Shaping a minibinder against an Arcobacteraceae beta-lactamase

The surface this binder covers is mostly helical, with aromatic and aliphatic side chains set among acidic and polar ones. It belongs to a protein annotated as a beta-lactamase from Arcobacteraceae, and the binder is a 78-residue miniprotein. Every structure and outcome here is a computed prediction, with nothing measured in a lab.

Target sequence: MKKIVLLLLFFITISFSKGVDDGVYALNDKDYKSAFQIFSKYAKYKNSFAEYNLGLMYYEGLWVKKDLKKAIFYFTNSANRGNLEAQNILAFIYYEGNKSLQNYKKALYWYEKASAQEDSIAQYYLAKFYLLGLGVKVNIKKAKDMFEKSCDNGYEKACIERDKLD

Starting binder: FKPRPQSPLAERVRKLGIRLKKAANPEDGKEIVRLFVLFRDSKGEEIREVLAEIKRRFGGLMTPEEIELLEEYARRAR

In silico complex, binder last:
């Protein structure tokens, strides 16, 4: 591949990141129409941040009617590309969802992915899954180790849970 | 659990915090985590104060580009 093509791909990636940031700015300003248009544009190019934020708009019903199935679709695409927040929200949906959505093994899978990215909240929930045997065999040693990681990464609730296991 | 809009800028800030924690001794690492959590949750004058503290204590561990990343994040956190 020519150096010119690699350089062009690099600049295109930077431009898409700034475009998606503008979408987040619009969303925070409650300019939901602009946010939706921006995220829809960049989701066509499989930008995981745009896919996540588009999923969030369907999840919350911002500009569009709330649609949990569409939200999960976009979150799953984004999570598969490594997007941390998409992994976290999917894990939460499968953990706290109604009876048709709840699936502790799927929640565990996504918490494991997010935990591997050093997310302290995901590490906390992963620890709880091992502590309580949710979708996995109870393992108190692993639970304590994961609470410790979560605590070290700034999640105070995990420090409290770790101390309870001493 | 309340999901938040996710920006590429915010993710770059998170990754910087992880890099700095890994480069620091354990005591400084704990302080870096605390300040970066506070930085991401802060707005207005508070985020400017947190940024100043990060730069004062840990600026020597960052490149000019990394410092500018934090400045850009703080500018957008209005």
């Amino acid at each position: 591949m020519k150096k010119i093509v690699l350089l062009l791909l690099f600049f295109i990636t930077i431009s898409f990141s700034k475009g998606v940031d503008d979408g987040v700015y619009a969303l925070n300003d409650k300019d939901y129409k602009s946010a939706f248009q921006i995220f829809s544009k960049y989701a066509k190019y499989k930008n995981s941040f745009a896919e996540y934020n588009l999923g969030l708009m369907y999840y919350e019903g911002l500009w569009v009617k709330k649609d949990l199935k569409k939200a999960i679709f976009y979150f799953t695409n984004s999570a598969n590309r490594g997007n941390l927040e998409a992994q976290n929200i999917l894990a939460f949906i499968y953990y706290e969802g109604n009876k048709s959505l709840q699936n502790y093994k799927k929640a565990l899978y996504w918490y494991e992915k997010a935990s591997a990215q050093e997310d302290s909240i995901a590490q906390y929930y992963l620890a709880k899954f091992y502590l309580l045997g949710l979708g996995v065999k109870v393992n108190i040693k692993k639970a304590k180790d994961m609470f410790e990681k979560s605590c070290d990464n700034g999640y105070e609730k995990a420090c409290i849970e770790r101390d309870k296991l001493d | 659990f309340k999901p938040r809009p996710q920006s590429p800028l915010a993710e770059r800030v998170r990754k910087l915090g992880i890099r700095l924690k890994k480069a620091a001794n354990p005591e400084d690492g704990k302080e870096i985590v605390r300040l970066f959590v506070l930085f991401r949750d802060s707005k207005g004058e508070e985020i400017r104060e947190v940024l100043a503290e990060i730069k004062r204590r840990f600026g020597g561990l960052m490149t000019p580009e990394e410092i500018e990343l934090l400045e850009e994040y703080a500018r957008r956190a209005r």

Each round mutates the template, meaning the best design so far.

Binder valine 33, in the second helix, rests against target Asn153. Does predicted binding fall on mutating valine 33 to histidine? No, it stays level, and the template keeps valine. Histidine finds no steady partner and a few contacts shift elsewhere, so the valine contact seems dispensable.

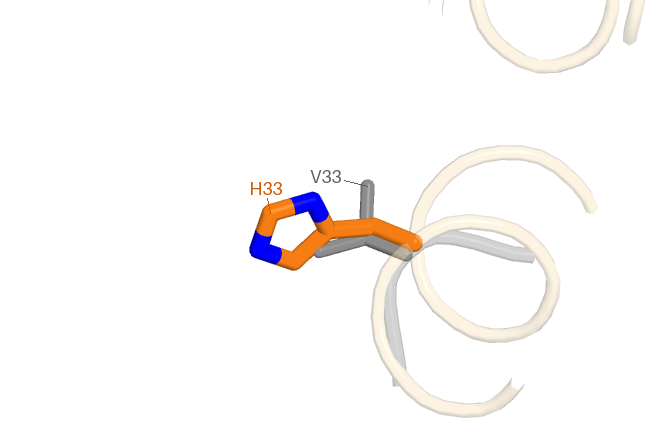
Valine 33 to histidine, with the old side chain in gray overlaid on the new pose, the new one in orange, and no target residue (otherwise blue) near enough to draw. These views use one predicted model apiece and draw its polar contacts as dashes; some don't hold up in repeat predictions, and the text doesn't count them.

Binder serine 7, in the opening loop, touches target Val24. What does serine 7 to aspartate do to predicted affinity? It lowers it. Aspartate still touches Val24 but lies near target Asp21, and the two negative charges probably repel.

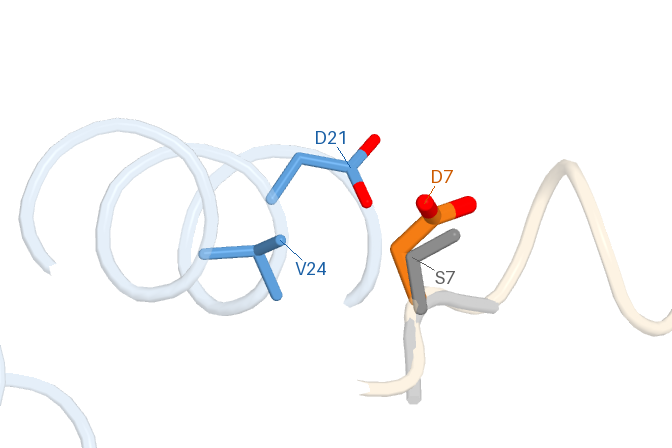
Serine 7 to aspartate, with target Asp21 and Val24.

Binder proline 5 lies against target Leu27 and Leu56, and binder glutamate 11 against target Phe49. Do proline 5 to valine and glutamate 11 to serine together strengthen modelled binding? No, it stays about the same, and neither is kept. Valine touches target Val24 and Leu27 while serine retains Phe49, so one hydrophobic contact may simply replace another.

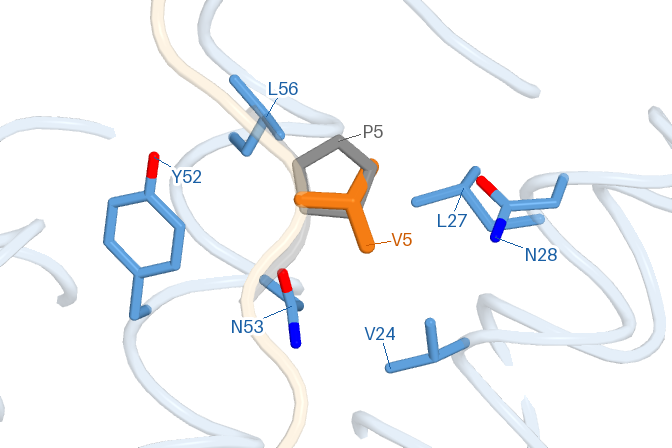
Proline 5 to valine, with target residues including Val24, Leu27 and Leu56.

Binder phenylalanine 1 sits on target Asn88, Ile89 and Phe92. Is binding expected to drop after phenylalanine 1 to asparagine? Yes, it drops. Asparagine holds no steady contact, probably because a small polar group cannot replace a ring on this largely hydrophobic patch.

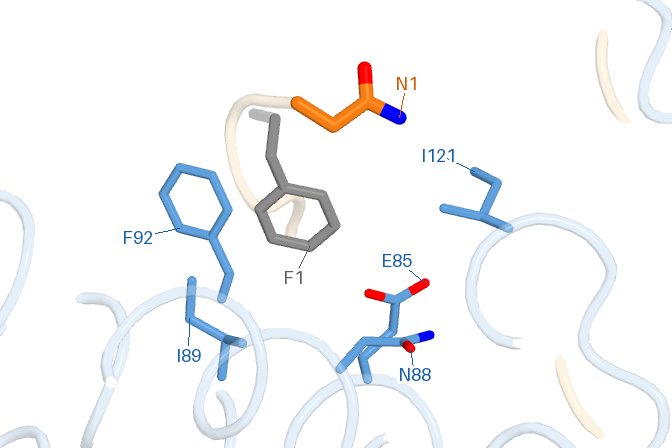
Phenylalanine 1 to asparagine, with target residues including Asn88, Ile89 and Phe92.

Binder arginine 4 makes a backbone hydrogen bond to target Tyr52. How does arginine 4 to aspartate affect computed affinity? It lowers it sharply, and the binder can no longer be placed with confidence. A backbone bond does not explain this, though reversing the charge near an acidic surface may contribute.

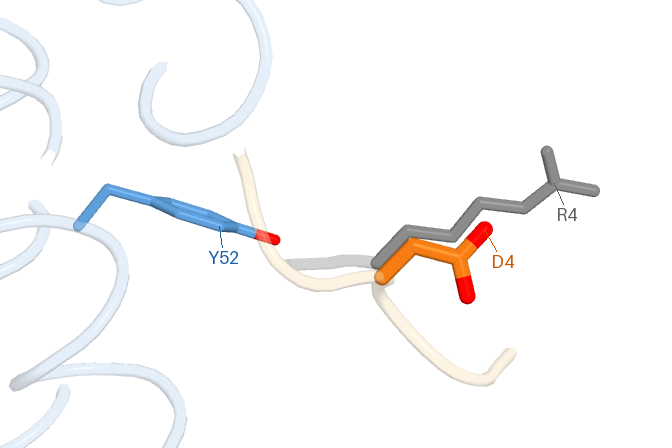
Arginine 4 to aspartate, with target Tyr52.

Binder proline 3 nestles among target Leu56, Tyr59 and Ile89. Does proline 3 to isoleucine tighten predicted binding? No, it is much the same, and proline stays. Isoleucine meets the same residues, suggesting that either nonpolar side chain serves.

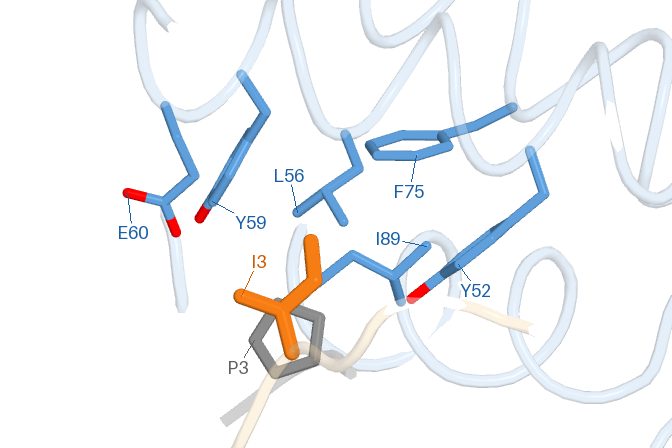
Proline 3 to isoleucine, with target residues including Leu56, Tyr59 and Ile89.

Binder isoleucine 18, in the first helix, only grazes target Gln117 and Glu118. What does isoleucine 18 to tryptophan do to expected affinity? Nothing meaningful, so the template stands. Tryptophan leans on target Glu118 and Asn153, but covering such polar residues with a large ring probably earns little.

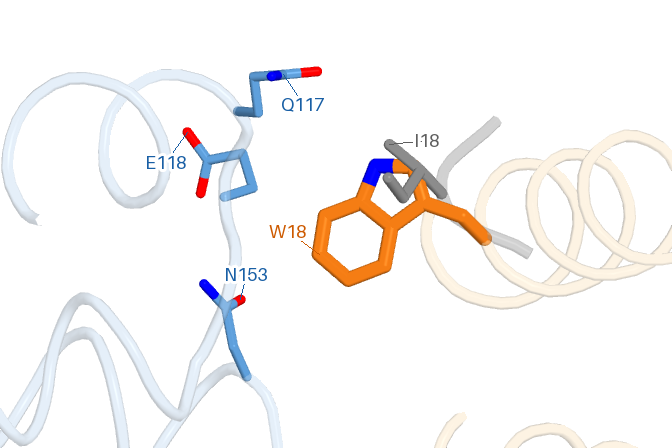
Isoleucine 18 to tryptophan, with target Gln117, Glu118 and Asn153.

Binder glutamate 11, early in the first helix, touches target Phe49. Does modelled binding weaken with glutamate 11 to aspartate? No, it strengthens instead, and this design becomes the template. Aspartate has the same charge and partner, so the contacts leave the gain unexplained.

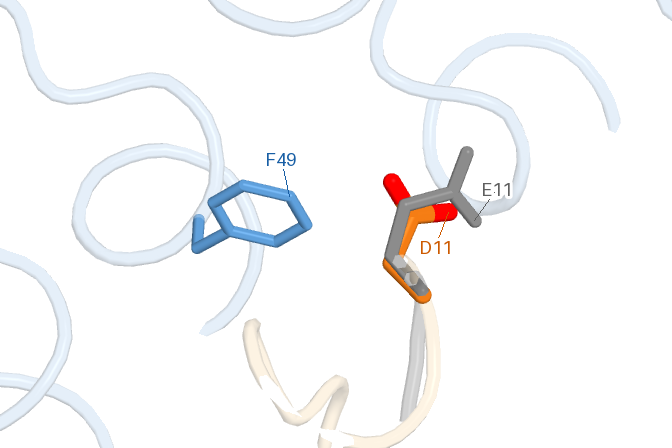
Glutamate 11 to aspartate, with target Phe49.

In this template, binder serine 7 hydrogen-bonds to target Asp21. Does serine 7 to threonine strengthen predicted binding? No, it holds steady, and serine remains. Threonine rests against target Asp21 and Val24 without that bond, while binder Arg76 gains a salt bridge to Asp21. Gains and losses may cancel.

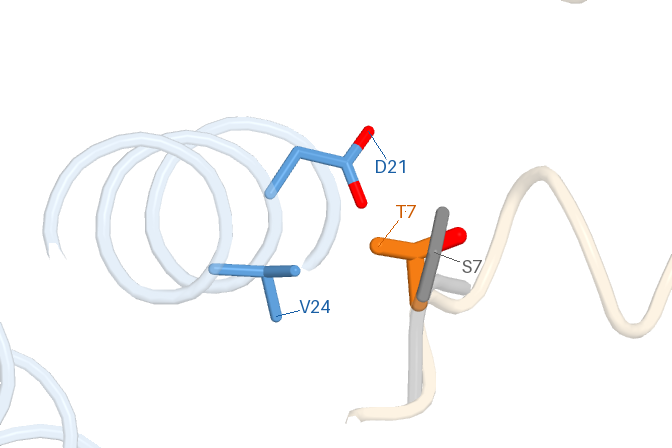
Serine 7 to threonine, with target Asp21 and Val24.

Binder lysine 21, in the first helix, hydrogen-bonds to target Asn153. Does computed binding decline after lysine 21 to arginine? No, it stays level, and lysine is retained. Arginine keeps the bond and adds a salt bridge to target Glu118, which may be worth little where water competes for both charges.

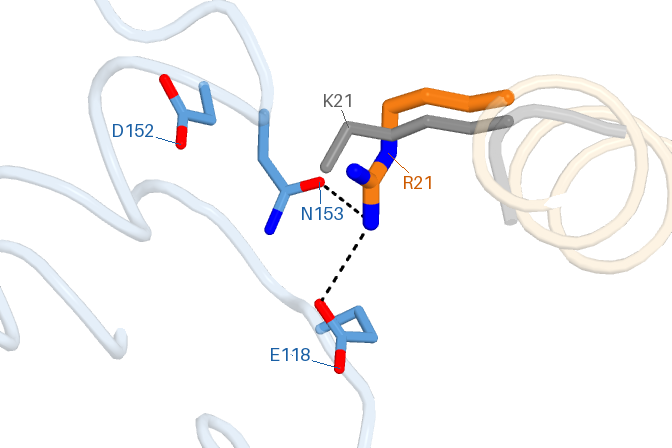
Lysine 21 to arginine, with target Glu118, Asp152 and Asn153.

Binder glutamine 6 lies among target Phe49, Tyr52 and Glu85, with a backbone hydrogen bond to target Asn53. What does glutamine 6 to tyrosine do to predicted affinity? It raises it greatly, and tyrosine joins the template. Its partners are unchanged, while binder Ser7 trades its bond to target Asp21 for contact with Val24. The ring probably fits this aromatic site better than a flexible amide does.

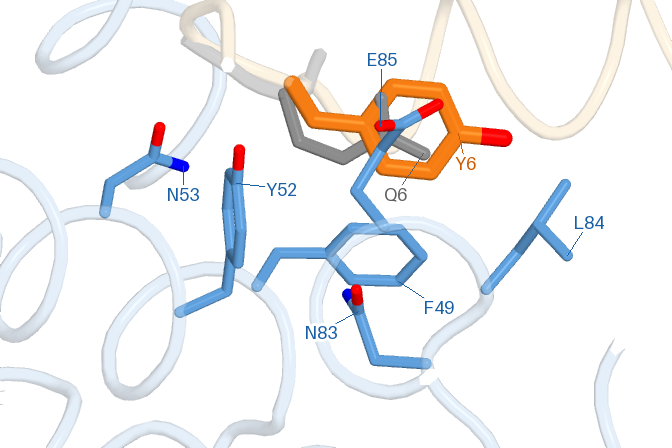
Glutamine 6 to tyrosine, with target residues including Phe49, Tyr52, Asn53 and Glu85.

Binder serine 7, now next to that tyrosine, touches target Val24. Does serine 7 to threonine improve modelled binding in this setting? No, it gets weaker. Threonine again meets target Asp21 and Val24, but this time binder Leu9 loses its backbone hydrogen bond to Asp21. That loss may be why a previously tolerated mutation now carries a cost.

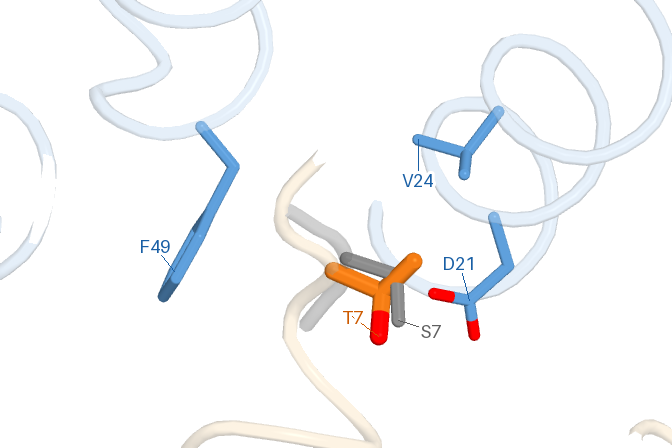
Serine 7 to threonine, with target Asp21, Val24 and Phe49.

Binder proline 8 starts the first helix against target Ser17, Val20, Asp21 and Phe49, while binder arginine 14 touches target Leu84 and hydrogen-bonds to Gln117. Does predicted binding fall with proline 8 to serine plus arginine 14 to methionine? Yes, it falls. Serine keeps Phe49 and hydrogen-bonds to Asp21, but methionine has no steady partner, and binder Arg76 loses a hydrogen bond to target Tyr25. Losing the Arg14 contacts is a plausible cause, though this round cannot separate the mutations.

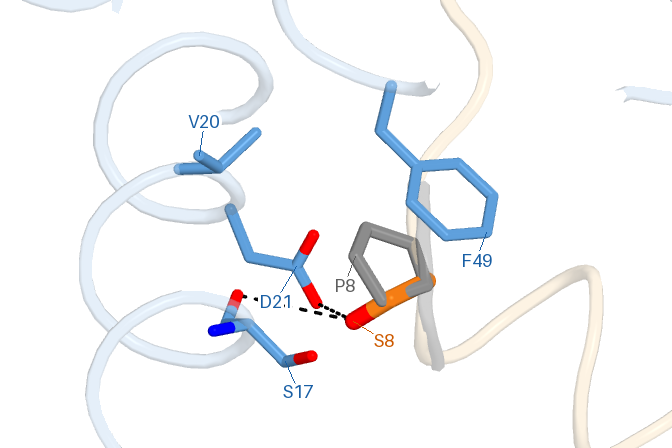
Proline 8 to serine, with target Ser17, Val20, Asp21 and Phe49.

Binder lysine 21 still hydrogen-bonds to target Asn153. How does lysine 21 to glutamate change expected affinity? It lowers it. Glutamate makes no lasting contact. Since arginine is tolerated here, the nearby target Glu118 and Asp152 probably favor a positive hydrogen-bond donor.

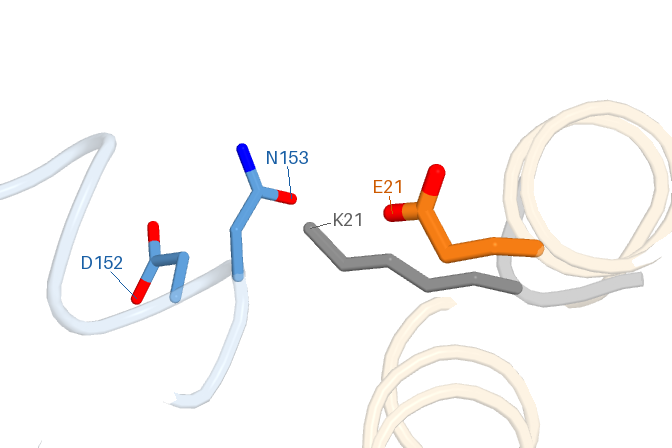
Lysine 21 to glutamate, with target Asp152 and Asn153.

Binder proline 8 touches target Ser17, Val20, Asp21 and Phe49. Binder arginine 76, in the fourth helix, forms a salt bridge with target Asp22 and both touches and hydrogen-bonds to Tyr25. Do proline 8 to alanine and arginine 76 to histidine strengthen predicted binding? Yes, and both enter the template. Alanine keeps Phe49 and makes a backbone hydrogen bond to Asp21, while histidine simply rests on Tyr25. The backbone NH that proline lacks may help, but serine also makes that bond in a pair that fares worse, so neither mutation can take the credit alone.

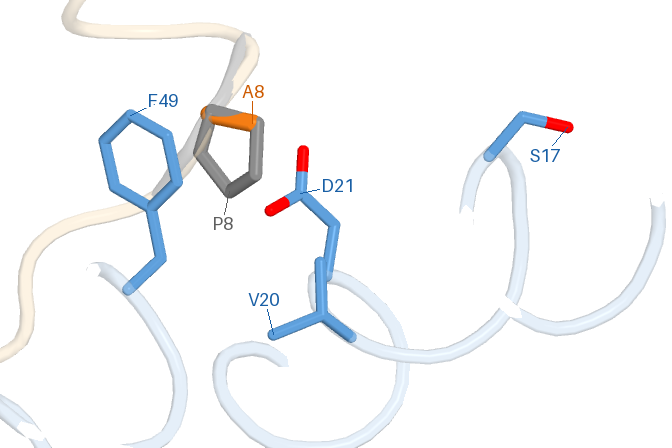
Proline 8 to alanine, with target Ser17, Val20, Asp21 and Phe49.

Which design comes out best? It is this last template, predicted to bind far better than the start. It carries glutamine 6 to tyrosine, proline 8 to alanine, glutamate 11 to aspartate and arginine 76 to histidine.

Final binder: FKPRPYSALADRVRKLGIRLKKAANPEDGKEIVRLFVLFRDSKGEEIREVLAEIKRRFGGLMTPEEIELLEEYARHAR

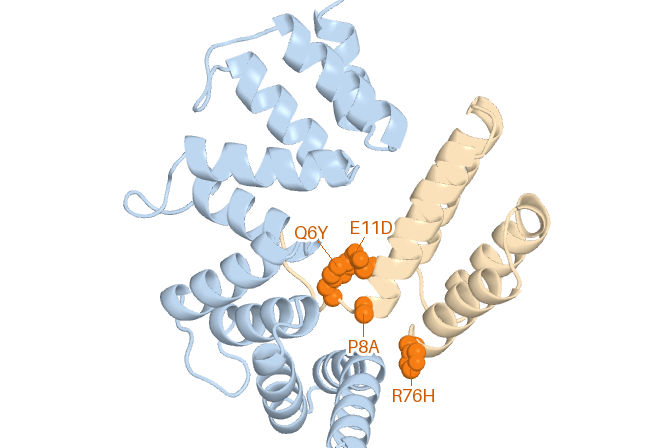
The final complex, with the target pale blue, the binder pale orange and the side chains that differ from the start as orange spheres.

What does this target want from a binder? The predictions favor an opening loop that covers its hydrophobic surface, with an aromatic ring at binder position 1 against target Ile89 and Phe92, nonpolar residues at 3 and 5, and tyrosine at 6 beside target Phe49 and Tyr52. They also favor keeping binder Arg4, and a small serine at 7 where the backbone of the first helix bonds to target Asp21.

Along the binder's helices, they favor aspartate at 11, a positive side chain at 21, possibly arginine at 14, and alanine at 8 paired with histidine at 76. Extra bulk at 18 or 33 brings no predicted gain. The changes to avoid are a small polar residue at 1, threonine at 7 alongside Tyr6, and negative charge at 7, 21 and especially 4.